# A nanobody against ribosomal protein bS20

The starting design was a 117-residue nanobody modelled against small ribosomal subunit protein bS20 from a Planctomycetota bacterium.

Target: MPNSASAKKRDRQNEKRRVRNKARKTELKTIAKKVERAINDGNRDEAEMLYRRYAKRLDQAQSCSVLHKNAANRHKSRMAGKLHASLQAS

Starting nanobody: QVQLVESGGGLVQAGDSLRLSCAASGRTDRIILMGWFRQAPGKERERVASIIISIDSIDYADSVKGRFTISRDNAKRTLYLQMNTLKPEDTAVYYCAAHVSSGPNYWGQGTQVTVSS

Predicted structure:
Amino acid sequence: MPNSASAKKRDRQNEKRRVRNKARKTELKTIAKKVERAINDGNRDEAEMLYRRYAKRLDQAQSCSVLHKNAANRHKSRMAGKLHASLQAS
Amino acid sequence: QVQLVESGGGLVQAGDSLRLSCAASGRTDRIILMGWFRQAPGKERERVASIIISIDSIDYADSVKGRFTISRDNAKRTLYLQMNTLKPEDTAVYYCAAHVSSGPNYWGQGTQVTVSS
Repeated sequence: MPNSASAKKRDRQNEKRRVRNKARKTELKTIAKKVERAINDGNRDEAEMLYRRYAKRLDQAQSCSVLHKNAANRHKSRMAGKLHASLQAS
Repeated sequence: QVQLVESGGGLVQAGDSLRLSCAASGRTDRIILMGWFRQAPGKERERVASIIISIDSIDYADSVKGRFTISRDNAKRTLYLQMNTLKPEDTAVYYCAAHVSSGPNYWGQGTQVTVSS
């Protein structure tokens, strides 16, 4: 009996969660690219603002168990390093 | 505008500690990043340590991790660099730098640190 009512409900809920988590990960990738682009363009004000948004979204993903704490911290540290380096370029 | 004045440099022996200070004045409310840089004779200027003010994110060059500590006192508008376990390789002119929102980077005039064997 592979498709009891409980199993079908569980399958639908799993698919909704999977799609939601994928969307969250995609948003993180999109923001990360925007931060990197702002840094590369020399727009440090925008880069700093976008970094704050990125860090907030990483914290939210950690709270929702989309990301492990160590992964969220690594992403924050790596991107912050790029922003720190932009000061030297001027 | 922003003015940065470094102090605390000097001649010390290897293993000693020094604390550098950078006093910021002017429109410091728009500073978003601050950092310490150094330039040894014949070498390119390198970043030593920096902080993103709004989030207190700190980054260190690998060569100084564990030995140097950046900190700041917001009330005094002062950035510090505590330098422990100094090595002859740390000999350089040390500069304070600040990036101002929608503006240029500002640099101090530098302070000499000399570490003898």

Numbering is sequential along each chain, with no antibody scheme. All structures and binding verdicts here were computed, not measured.

The nanobody sat across two target helices and the C-terminal tail. On one helix, CDR3 hydrogen-bonded to target R44 and D45, while CDR1 and CDR2 met E48, Y51 and R52. On the other, CDR2 surrounded target H84 and touched L83. Binder L33, F37 and N105 met the tail, L87 to S90.

Swaps were always made in the binder, on the best design so far, called the incumbent.

## L33->G/I55->E

Relative to the starting design, L33->G/I55->E was predicted to bind worse. Binder L33 had packed on target L83 and L87, and I55 on Y51 and R52. The mutant gave no reliable pose. Removing one hydrophobic side chain and charging another may have cost it that packing.

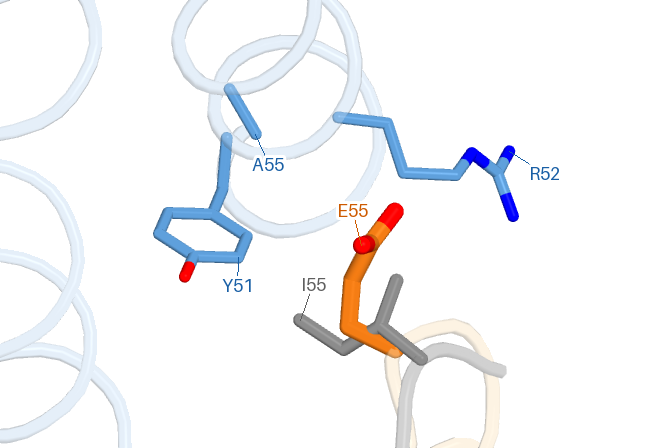
I55->E near target Y51, R52 and A55, with the old side chain gray, the new one orange and target residues blue. Each close-up shows one of several predicted models, with close polar atoms joined by dashes; the discussion ignores those that don't recur across predictions.

## I32->L/S101->F

For modelled binding, I32->L/S101->F was detrimental. Binder I32 had rested on target E48, and S101 had hydrogen-bonded to D45. Phenylalanine has no hydroxyl to offer that carboxylate, but without a trustworthy pose neither swap could be singled out.

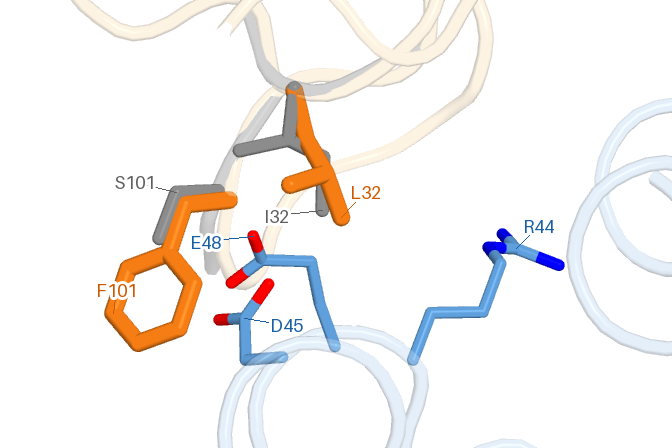
I32->L/S101->F laid onto the earlier design's pose, with target R44, D45 and E48.

## S57->N/H99->L

The computed verdict on S57->N/H99->L was stabilizing, and it became the incumbent. Binder N57 kept serine's hydrogen bonds to target H84. L99 gave up histidine's hydrogen bond to R44 but packed against R44, S86 and L87, a plausible fit for a nonpolar side chain. The backbones of binder V100 and G103 now bonded to target R44, while S102 let go of D45.

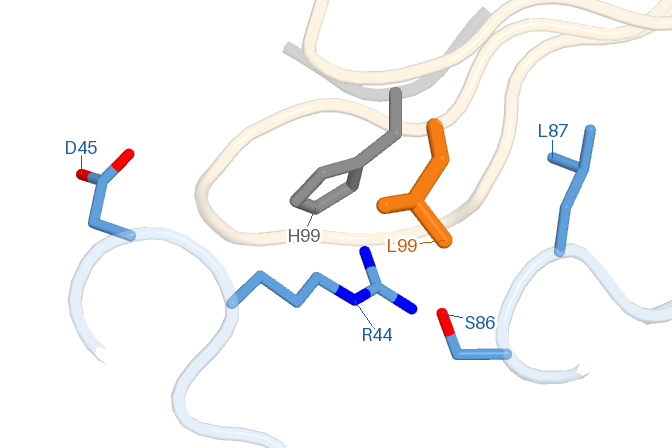
H99->L among target R44, D45, S86 and L87.

## I32->L/I58->L/G103->Y

Against the incumbent, I32->L/I58->L/G103->Y was a predicted tie and was not kept. Binder L32 stayed on target R44 and traded E48 for D45, while position 58 still only grazed H84. Y103 lost glycine's backbone bond to R44, as did V100. New contacts, from binder L33 to target L87 and from S101 to D45, may have compensated.

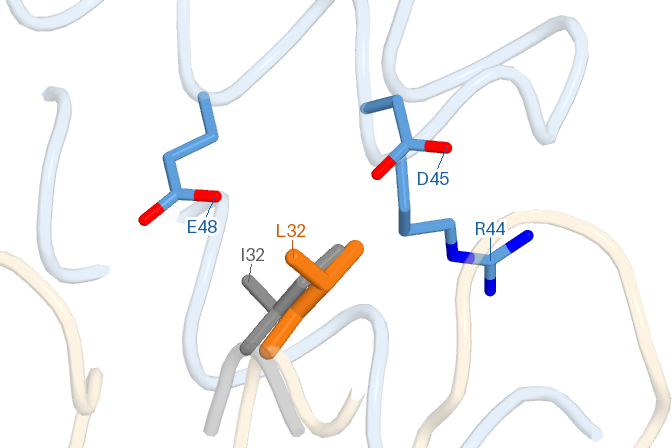
I32->L beside target R44, D45 and E48.

## S102->K

Compared with the incumbent, S102->K was expected to bind about the same, and it was set aside. Serine had only brushed target R44, and lysine found no lasting partner, so the added charge apparently mattered little.

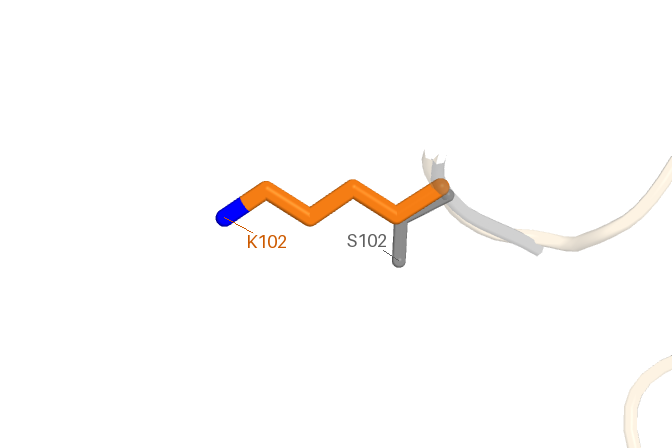
S102->K, with no target residue close enough to be drawn.

## L33->V/S102->K/N105->Q

In the predictions, L33->V/S102->K/N105->Q was beneficial, and all three swaps were carried forward. Binder position 33 moved from target H84 to L87, pairing two aliphatic side chains. The longer Q105 lost asparagine's bond to R44, kept the one to the Q88 backbone and added packing on L87 and Q88. Binder S54 also gained a backbone bond to target R52. K102 again made no steady contact and had been neutral alone, so the gain probably came from one or both of the other swaps.

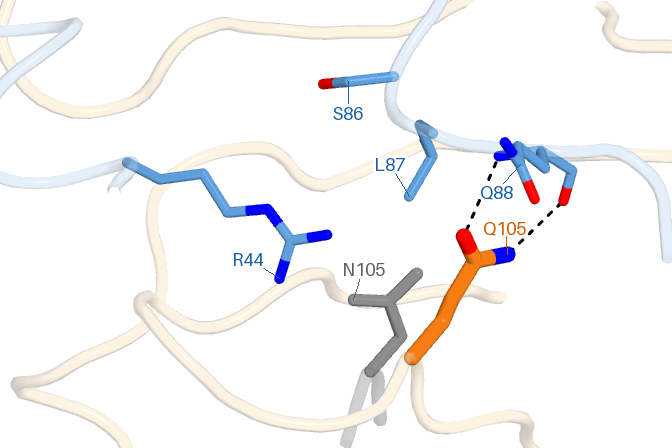
N105->Q with target R44, S86, L87 and Q88.

## I52->T/G103->P

The model rated I52->T/G103->P strongly destabilizing. The smaller, more polar T52 still met target L83 and H84 but no longer reached A80. P103 lost the backbone bond to target R44, and binder S54 lost its bonds to E48 and R52. Thinner packing, a stiffened CDR3 or both could have been responsible.

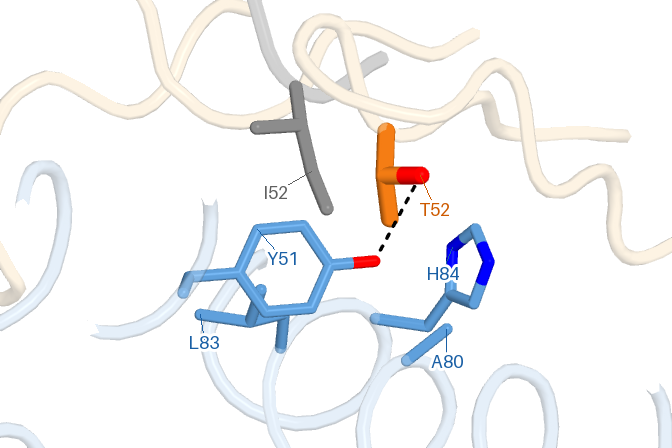
I52->T with target Y51, A80, L83 and H84.

## L99->D/K102->Y

L99->D/K102->Y lost heavily to the incumbent on predicted binding, and yielded no dependable pose. Binder K102 had held nothing, whereas L99 had packed on target R44, S86 and L87. Burying a carboxylate there, even near an arginine, was the likelier problem, though it was not tested alone.

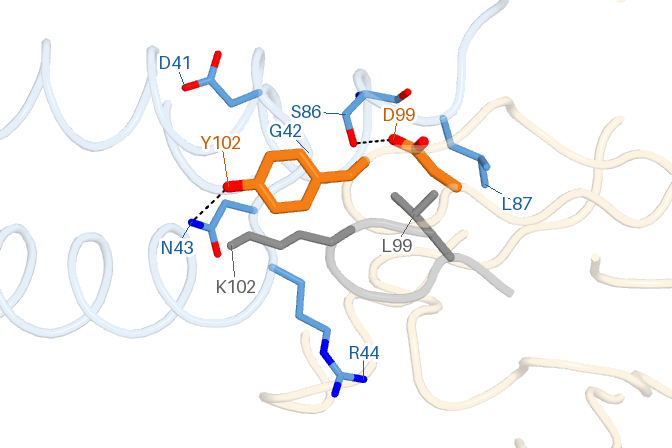
L99->D/K102->Y near target D41, G42, N43, R44, S86 and L87.

## D59->Y/L99->Y

Relative to the incumbent, D59->Y/L99->Y was computed to bind worse. Binder Y59 lay against target H84 as aspartate had. Y99 kept S86 and L87 but lost R44, suggesting that the ring fitted less well than leucine. In the framework, binder R47 gained a bond to the target L87 backbone and R45 left A89.

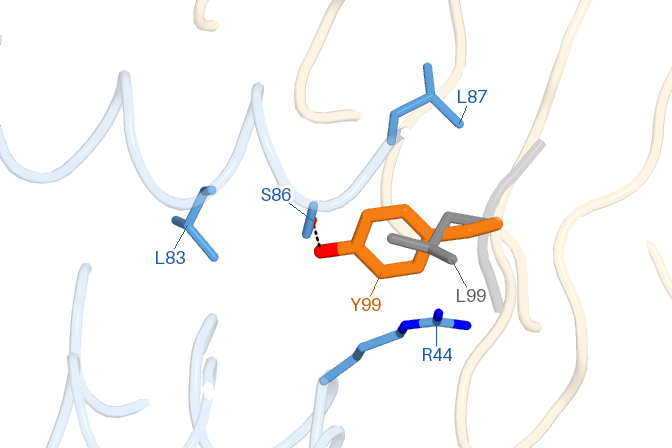
L99->Y among target R44, L83, S86 and L87.

## S50->K/I52->Q

For predicted binding, S50->K/I52->Q was severely detrimental. Binder S50 had hydrogen-bonded to target H84, and I52 had covered A80, L83 and H84. No convincing pose emerged. Lysine may have been too long for serine's space, and glutamine too polar for that patch.

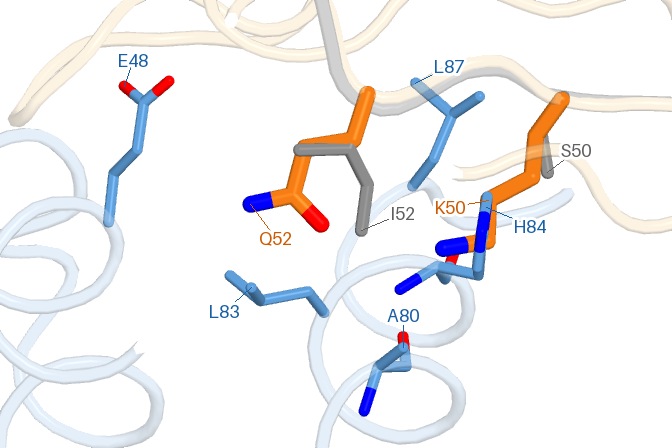
S50->K/I52->Q laid onto the earlier design's pose, with target E48, A80, L83, H84 and L87.

## A98->L/V100->Q/Q105->Y

A98->L/V100->Q/Q105->Y came out as destabilizing in the model. Binder L98 lost alanine's faint contact with target L87, while Q100 preserved the backbone bond to R44. Y105 still touched Q88 but lost both the L87 packing and the bond to the Q88 backbone, which hinted that glutamine suited the tail better.

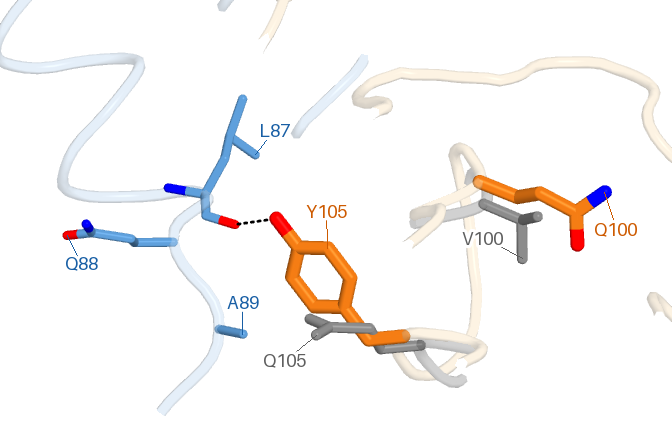
Q105->Y/V100->Q with target L87, Q88 and A89, the old binder laid onto the new pose.

## S101->W

Against the incumbent, S101->W was a predicted loss. Tryptophan hydrogen-bonded to and packed on target D45 as serine had, and binder K102 gained contacts there too. Farther off, binder R45 left target A89, and S54 lost its backbone bond to R52. The bulky ring may have shifted the whole nanobody.

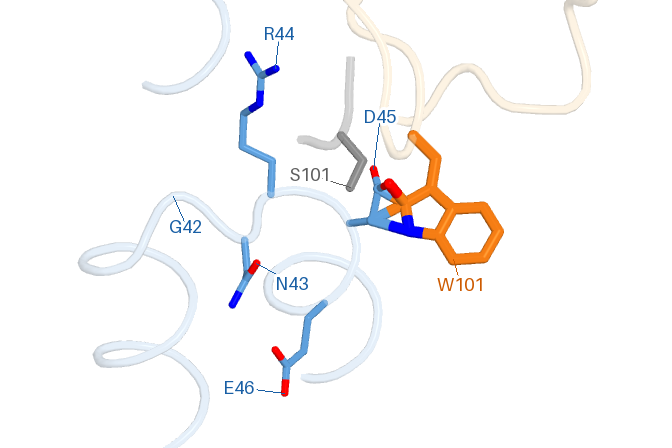
S101->W beside target G42, N43, R44, D45 and E46.

## I52->L

I52->L was expected to bind better than the incumbent and replaced it. Leucine touched the same target residues, A80, L83 and H84, and binder I55 gained packing on E48. With size and hydrophobicity unchanged, moving the branch point away from the backbone probably improved the fit.

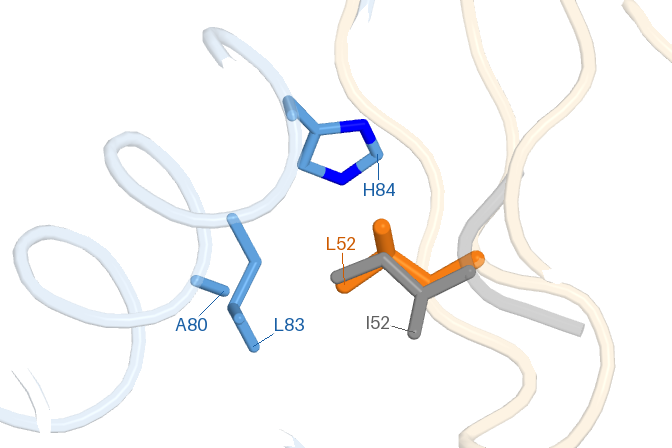
I52->L against target A80, L83 and H84.

## S54->G/V100->R

As far as computed binding went, S54->G/V100->R was beneficial, and both swaps were kept. Binder G54 gave up serine's side-chain bonds to target E48 and R52 but retained the backbone bond to R52. R100, like valine, held target R44 through its backbone. Binder S101 gained a backbone-to-backbone bond with R44 and packing on D45. A better-seated CDR3 may have outweighed the lost bonds, but neither swap was tested alone.

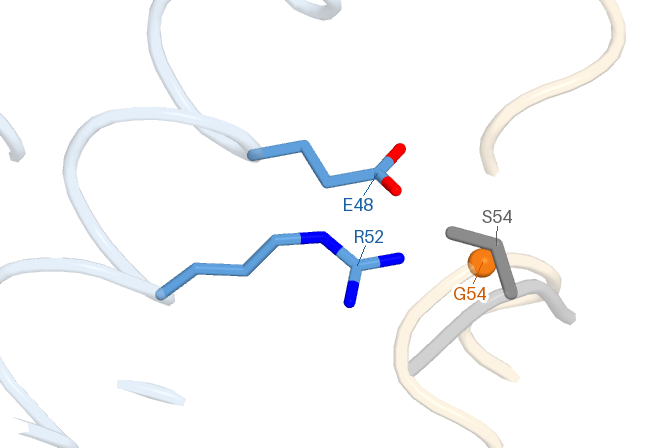
S54->G next to target E48 and R52.

## I32->V/I55->Y/D59->E

The predicted effect of I32->V/I55->Y/D59->E was strongly destabilizing. Binder V32 stayed on target R44, and E59 on H84. Y55 lost isoleucine's packing on Y51, but stayed on E48, added packing on R52 and hydrogen-bonded to R52 and the E48 backbone. These contacts did not explain so large a drop.

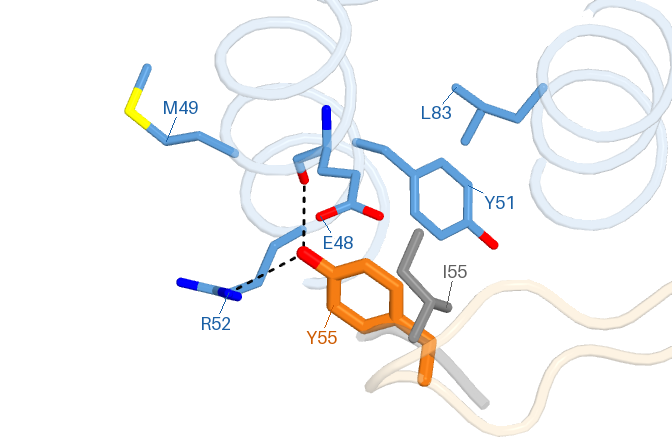
I55->Y with target E48, M49, Y51, R52 and L83.

## S50->T/G103->S

S50->T/G103->S trailed the incumbent badly on modelled binding. Binder T50 kept the hydrogen bond to target H84 and added packing. S103 lost glycine's backbone bond to target R44, and R100 and S101 lost theirs. Serine may have reshaped the loop, although the earlier tie involving G103->Y left room to suspect the threonine too.

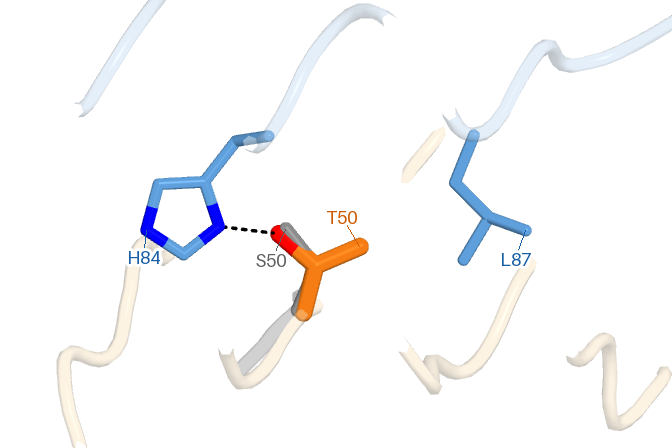
S50->T beside target H84 and L87.

## The final design

The best design was the S54->G/V100->R mutant, which differed from the start by L33->V/I52->L/S54->G/S57->N/H99->L/V100->R/S102->K/N105->Q. It was predicted to bind far better than the start, with a confidently modelled interface that also included a salt bridge from binder R30 to target D45.

Final nanobody: QVQLVESGGGLVQAGDSLRLSCAASGRTDRIIVMGWFRQAPGKERERVASILIGIDNIDYADSVKGRFTISRDNAKRTLYLQMNTLKPEDTAVYYCAALRSKGPQYWGQGTQVTVSS

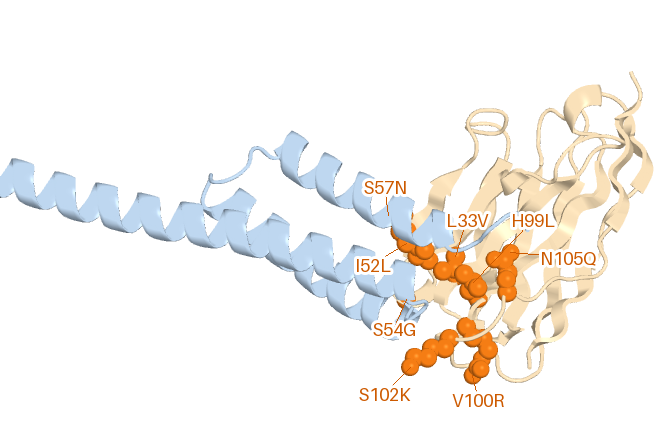
The final complex, with the target pale blue, the binder pale orange and side chains that differ from the start as orange spheres.

## What the target wants

The predictions favored aliphatic side chains on the target's nonpolar surfaces: leucine at binder 52 over A80, L83 and H84, leucine at 99 among R44, S86 and L87, and isoleucine at 55 against Y51. The tail was best served by V33 and Q105, supported by framework F37, R45 and W107.

Around target H84, the favored designs kept compact polar residues, with binder S50 and N57 hydrogen-bonding and D59 packing. Target R44 was held by the CDR3 backbone at 100, 101 and 103, arguing for keeping S101 small and G103 flexible. Binder 54 could manage with a backbone bond to target R52, and 102 accepted serine or lysine.

The predictions disfavored mutants with polar residues at binder 52, aspartate or tyrosine at 99, glutamate or tyrosine at 55, replacements for S50, or aromatic bulk at 101. Of these, only S101->W was tested alone. Extra hydrogen bonds did not guarantee better predicted binding, whereas a small change of shape at 52 was enough to improve it.